Researcher: The binder, a nanobody (VHH), covers one edge of its target, a strand with the loops at either end. The target is large ribosomal subunit protein bL21, a component of the bacterial ribosome. These are the sequences, numbered sequentially along each chain.

Target, bL21: MSYAIVQISGKQYKVSEGDKITVARLEAEEGETVKITDVLLASNGTDVKIGEPLVAGAEVSIRITEHNRAPKIRVAKFKSKSKYRKVNGHKQLQTLVEVIKIKA

Starting nanobody: QVQLAETGGGLVQPGGARTLSCAASESNVNLPLMGWYRQAPGKPRELVAEIDSYGTTKYGDSLKGRFTISRDNAANTVNLQMNNLAPEDTALYYCNALLAKPHYDIEYWGQGTQVTVSS

What does that surface offer?

Modeller: The strand runs E32, T33, V34, K35, I36. Loop residues L26 to E29 lie on one side, T37 and D38 on the other. So there is a greasy patch (L26, V34, I36), several acids (E27, E29, E32, D38) and one prominent base, K35. The starting binder meets it almost wholly through CDR3. Its K101 pairs with E27, Y104 covers the greasy patch and hydrogen-bonds to the backbone of E27, and I106 and Y108 rest on E32. Its E107 pairs with K35, while the backbones of D105 and E107 bond to those of K35 and T33.

Nothing here has been measured at the bench: structures and effects alike are computed, and whether any candidate really binds is unknown.

Researcher: Take K101A with H103R, both in CDR3. If that candidate were made, would it lose grip on the target?

Modeller: Yes, its predicted grip loosens greatly, and the current lead stays the starting design. K101 has a salt bridge to E27 that alanine, small and uncharged, cannot make. H103 only grazes D38. The model settles on no reliable pose for the pair, so what R103 would do is unclear.

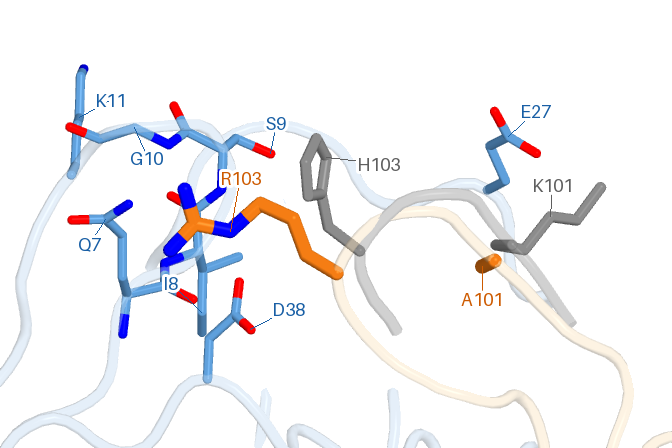
K101A and H103R laid onto the earlier design's pose, near target residues E27 and D38, with old side chains gray, new ones orange and the target's blue. Only one of the repeated predictions is pictured each time, with dashes for its possible hydrogen bonds; the text goes by what most predictions agree on, which may be fewer bonds.

Researcher: I would like to ask whether P102E with D105L is bad news for binding.

Modeller: Yes, bad news: predicted affinity falls, and the lead is unchanged. Neither P102 nor E102 has a lasting contact with the target. At 105 the backbone bond to K35 survives, and leucine even gains some contact with K35's side chain. These contacts don't explain the loss.

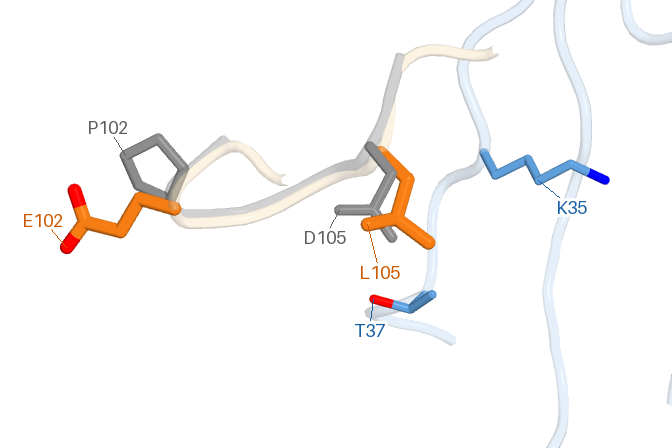
P102E and D105L, with target residues K35 and T37.

Researcher: H103R with D105L: good idea or bad idea for binding?

Modeller: Bad idea; predicted binding drops, so the starting design still leads. Yet R103 forms a salt bridge with D38, which H103 merely brushes, and L105 keeps the backbone bond to K35. A new charge pair is evidently no guarantee of a better prediction, and the contacts leave the drop unexplained.

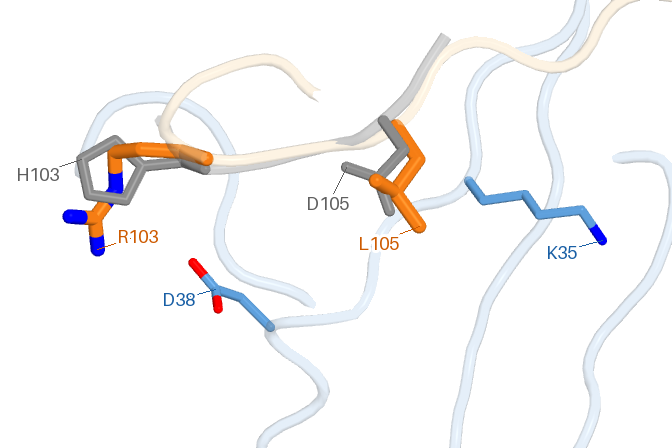
H103R and D105L, with target residues K35 and D38.

Researcher: Estimate whether D52N, in CDR2, together with D105L improves, impairs or maintains binding.

Modeller: It likely impairs it, by prediction, and neither edit is kept. Residue 52 has no lasting contact with the target as aspartate or asparagine, and 105 holds its backbone bond to K35 throughout. Again the contacts give no reason.

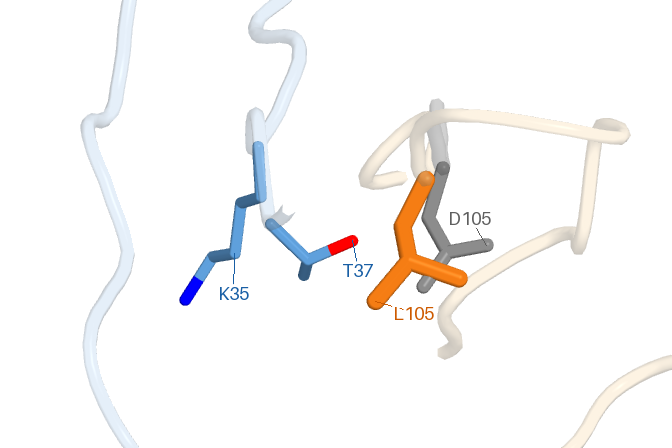
D105L, with target residues K35 and T37.

Researcher: Now E107N with Y108A, at the end of the CDR3 contact stretch. Would this candidate lose grip?

Modeller: Yes, and by a wide margin in the prediction; the lead stands. E107 pairs with K35 and lies along T33, while Y108 rests on E32. Asparagine has no charge to offer K35, and alanine has little surface to offer E32. No trustworthy pose emerges, so the two losses can't be separated.

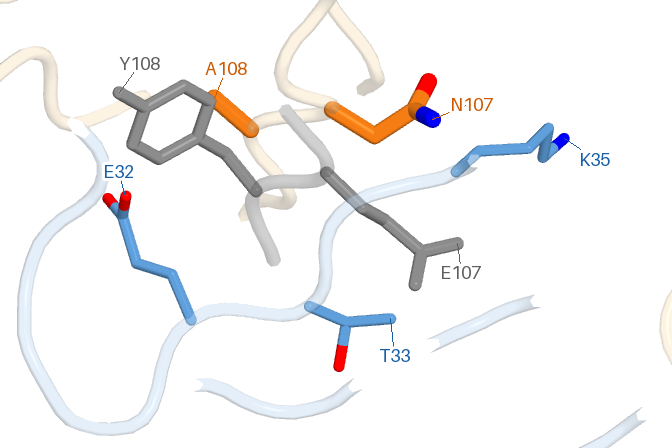
E107N and Y108A, with target residues E32, T33 and K35.

Researcher: Is Y54G, in CDR2, with D105L bad news for the binder?

Modeller: No, it's good news: predicted affinity rises, and G54 and L105 both enter the current lead. Y54 has no steady contact with the target, nor does G54, and 105 still bonds to K35 through its backbone. The contacts don't show where the gain comes from. D105L fares worse beside P102E, H103R or D52N, so its partner matters, but neither edit has been isolated.

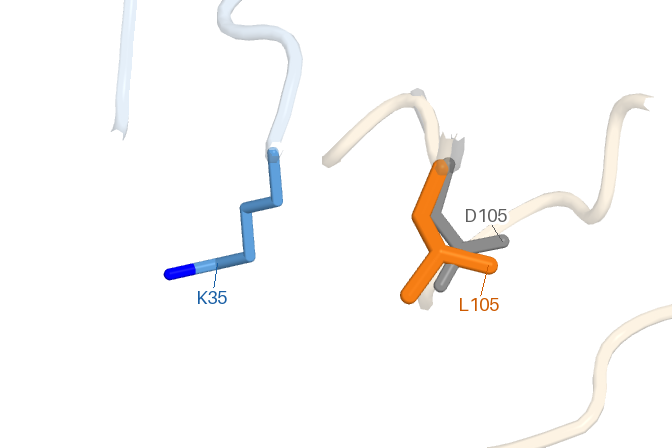
D105L, with target residue K35.

Researcher: From that lead, L105H with Y108A: good or bad for binding?

Modeller: Bad; binding is predicted to drop, and L105 and Y108 stay. H105 keeps the backbone bond to K35, but A108 no longer reaches E32, and E107 loses its packing against K35. The binder's Q1 picks up a hydrogen bond to the backbone of E27, which doesn't rescue the prediction. The lost aromatic surface over E32 probably contributes.

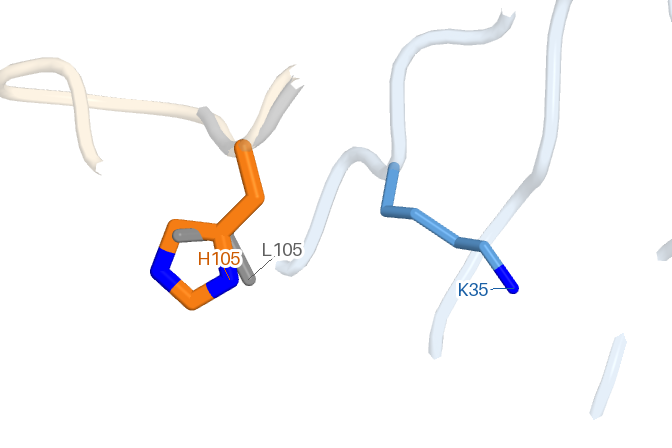
L105H, with target residue K35.

Researcher: Estimate the effect of H103R with Y108K: improves, impairs or maintains?

Modeller: Likely improves, according to the model, so R103 and K108 join G54 and L105 in the current lead. H103 only skims T37 and D38; R103 forms a salt bridge with D38. Y108 rests on E32; K108 does too, and adds a salt bridge. Some packing is given up, including that of Y104 on I36. Two positive charges facing two acids plausibly outweigh that, though the edits are not separated.

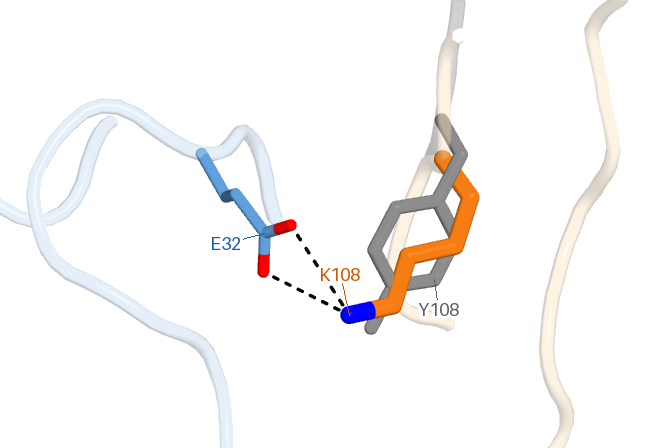
Y108K, with target residue E32.

Researcher: If R103T and K108H were made on this lead, would the candidate lose grip?

Modeller: Yes, its modelled grip loosens severely, and R103 and K108 remain. T103 has no charge and just grazes S9 and D38. H108 keeps a hydrogen bond to E32 but not the salt bridge or the packing, and I106 comes away from E27. The likely reason is the loss of positive charge opposite D38 and E32.

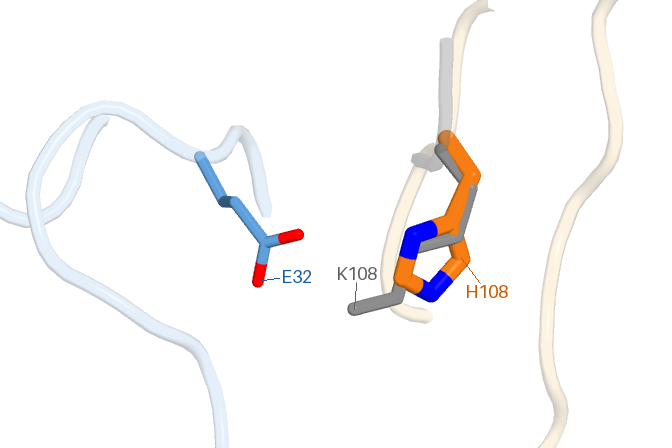
K108H, with target residue E32.

Researcher: What about L105T with I106T? Is that bad news for binding?

Modeller: Yes, very bad news in the prediction; the current lead is untouched. L105 bonds to K35 through its backbone, and I106 packs on E27 and A28. Threonine is smaller and more polar than either side chain, so less greasy contact at 106 is a reasonable suspicion. The model finds no dependable pose, so the new contacts can't be read.

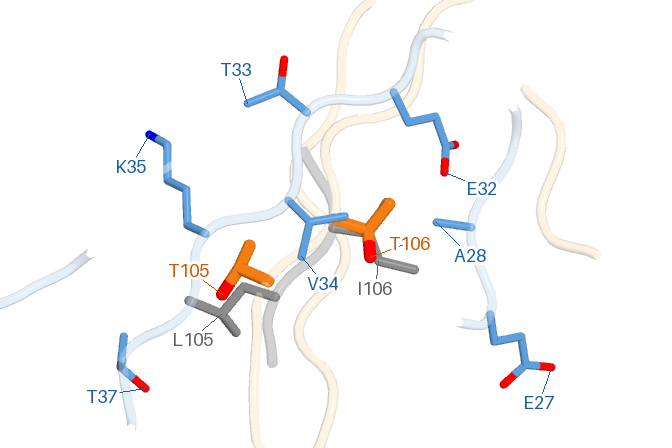
L105T and I106T, with target residues including E27, A28 and K35.

Researcher: L98Q, at the start of CDR3, with Y104I: good idea or bad idea?

Modeller: Bad idea; predicted binding falls steeply, and both old residues stay. L98 packs on K35, which Q98 scarcely meets. Y104 covers L26 and V34 and hydrogen-bonds to the backbone of E27; I104 keeps only V34. K101 also lets go of E27. Isoleucine is greasy but has neither an aromatic ring nor a hydroxyl, which probably accounts for part of the fall.

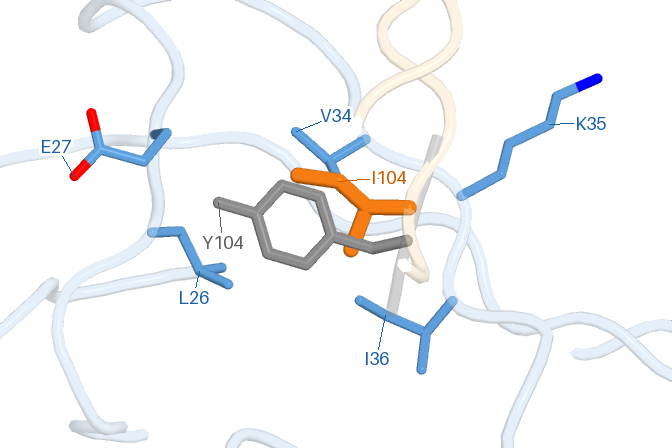
Y104I, with target residues L26, E27, V34, K35 and I36.

Researcher: Estimate whether L98I with R103S improves, impairs or maintains binding.

Modeller: It likely impairs it, as modelled, and the lead keeps L98 and R103. I98 makes only slight contact with K35. S103 touches S9 and D38 lightly, without the salt bridge to D38, since serine has no charge. Q1 again gains a hydrogen bond to the backbone of E27, and again the prediction is no better for it.

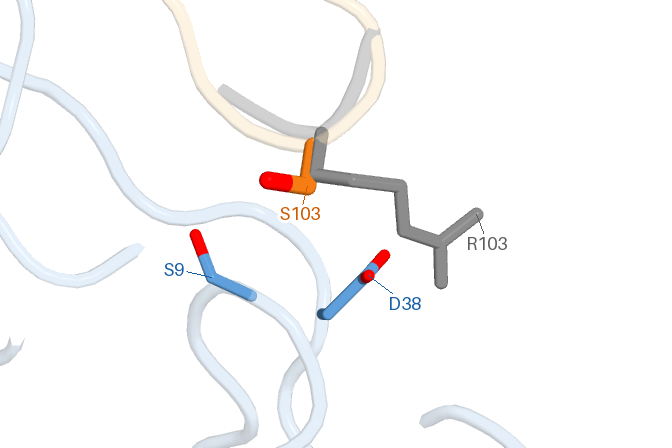
R103S, with target residues S9 and D38.

Researcher: Next, L105Q with E107S. Would this candidate lose its hold?

Modeller: Yes, its computed hold weakens drastically, so L105 and E107 stay. The listed contacts at both positions survive: Q105 keeps the backbone bond to K35, and S107 keeps its backbone bond to T33 and its packing there. Y104 even regains I36, while I106 shifts from E27 to E32. The contacts explain little; losing E107's negative charge near K35 may matter.

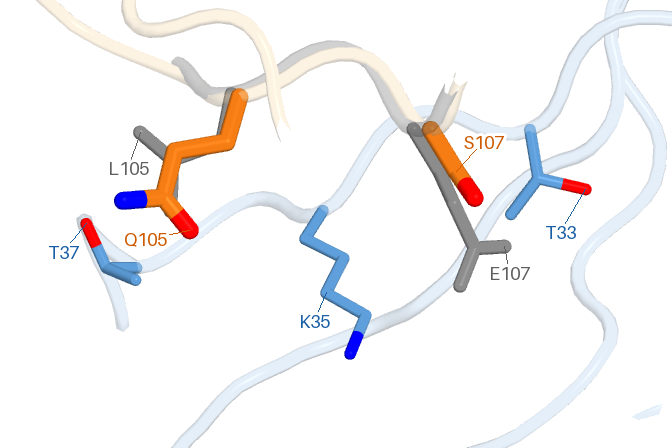
L105Q and E107S, with target residues T33, K35 and T37.

Researcher: I would also ask whether K101N with L105I is bad news.

Modeller: It is, and strongly so in the prediction; the lead doesn't change. N101 keeps a hydrogen bond to E27 but gives up K101's packing and salt bridge. I105 retains the backbone bond to K35. Elsewhere, L98 leaves K35 and R103 loses D38, while Q1 gains the backbone of E27 and Y104 gains I36. Asparagine's lack of charge opposite E27 is a likely factor.

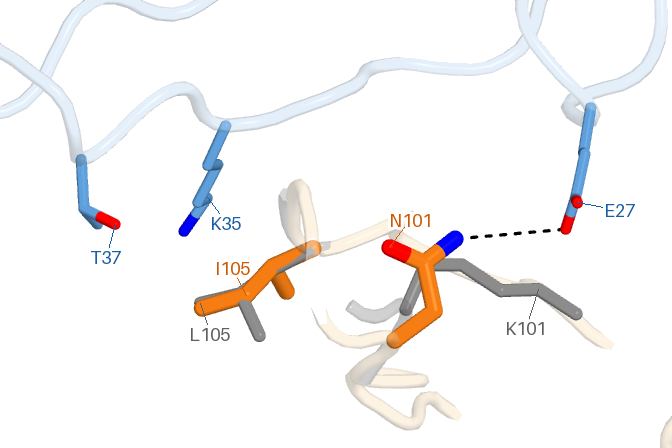
K101N and L105I, with target residues E27, K35 and T37.

Researcher: K101Y with Y104K: good or bad for binding?

Modeller: Bad; the expected drop is large, and K101 and Y104 are kept. K101 pairs with E27, and Y104 covers L26 and V34. The edits put a neutral ring where the charge was and a charge where the ring was, a poor match for an acid and a greasy patch. No pose can be relied on here, so that stays an inference.

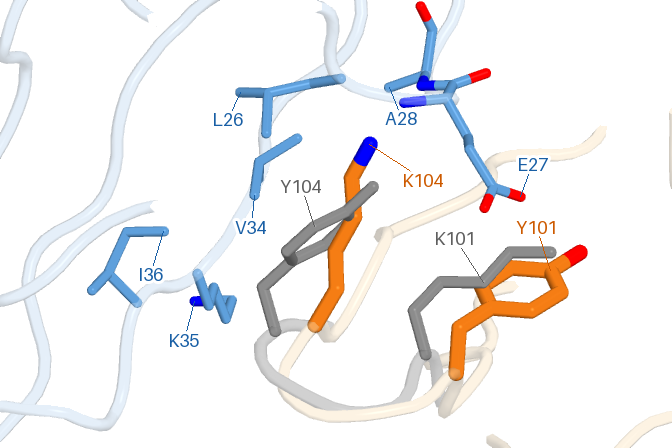
K101Y and Y104K laid onto the earlier design's pose, near target residues L26, E27, V34 and I36.

Researcher: Estimate L98D with P102E: improves, impairs or maintains?

Modeller: Likely improves, on the model's evidence, and D98 and E102 are carried into the current lead. L98 packs on K35; D98 does the same and adds a salt bridge. L105 now packs on K35 too, and E107 pairs with it. Residue 102 has no lasting contact before or after. Negative charge gathering around K35 is the plausible reason, although P102E's share is unknown.

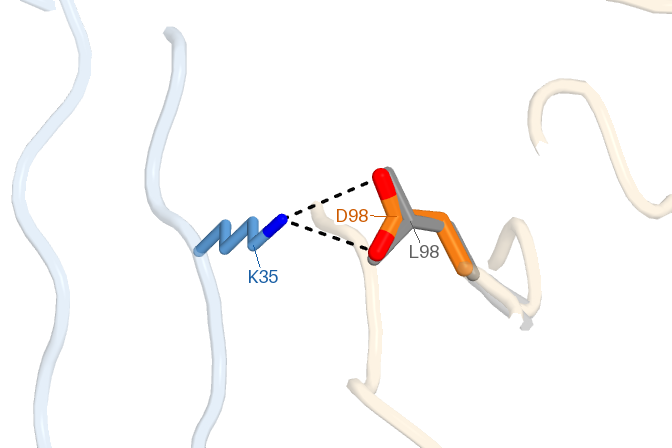
L98D, with target residue K35.

Researcher: On that lead, would R103Q with Y104F lose grip?

Modeller: Yes, its predicted grip loosens, and R103 and Y104 stay. Q103 brushes several residues from Q7 to D38 but has no salt bridge to D38. F104 spreads over I8, L26, V34 and I36, yet loses the hydrogen bond to the backbone of E27. K101, I106 and K108 also lose packing. Extra greasy contact apparently doesn't make up for the missing polar ones.

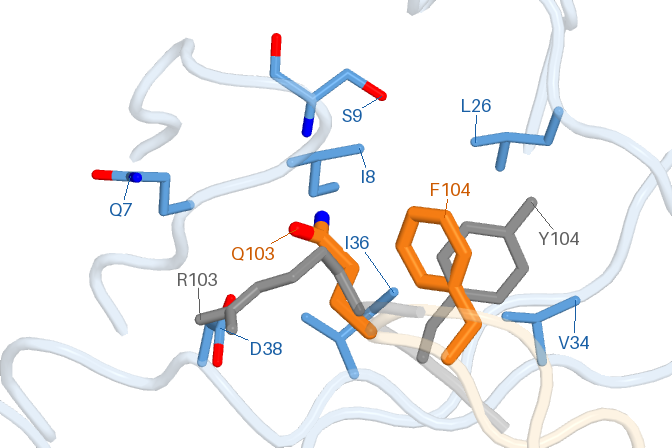
R103Q and Y104F, with target residues including I8, L26, V34, I36 and D38.

Researcher: Which candidate is the overall best, then?

Modeller: The one carrying Y54G, D105L, H103R, Y108K, L98D and P102E, which is predicted to bind far better than the starting design.

Final nanobody: QVQLAETGGGLVQPGGARTLSCAASESNVNLPLMGWYRQAPGKPRELVAEIDSGGTTKYGDSLKGRFTISRDNAANTVNLQMNNLAPEDTALYYCNADLAKERYLIEKWGQGTQVTVSS

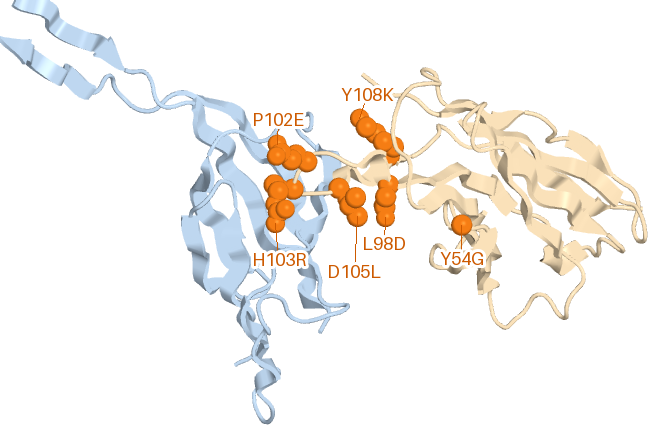
The whole final complex, with the target pale blue, the binder pale orange and the side chains that differ from the start shown as orange spheres.

Researcher: What does this target want from a binder?

Modeller: The predictions favor a CDR3 whose charges mirror the target's. K101 should stay lysine for E27: alanine, asparagine and tyrosine all come with steep predicted losses, though always beside another edit. Positive charge also suits 103, facing D38, and 108, facing E32. Arginine at 103 is no cure-all, since it fails in two early pairings, but replacing it with threonine, serine or glutamine never helps.

Around K35 the need is reversed. E107 is best left acidic, and D98 looks better than leucine, isoleucine or glutamine, with the caveat that it arrives together with P102E.

Between the charges, Y104 does two jobs, covering L26 and V34 and bonding to the backbone of E27. Isoleucine, lysine and phenylalanine each do only part of that at best. I106 probably needs to stay greasy, on the evidence of one paired edit.

Position 105 is harder to read. Its backbone bond to K35 persists in every variant with a dependable pose, yet the outcomes vary, so leucine is a cautious choice. Y54G and P102E touch nothing lasting, and their value remains unproven.

What to avoid is neutral or shrunken side chains opposite E27, E32, K35 or D38, and trust in any single new contact. Q1's bond to E27 appears in three candidates, all predicted to be worse than the lead they came from.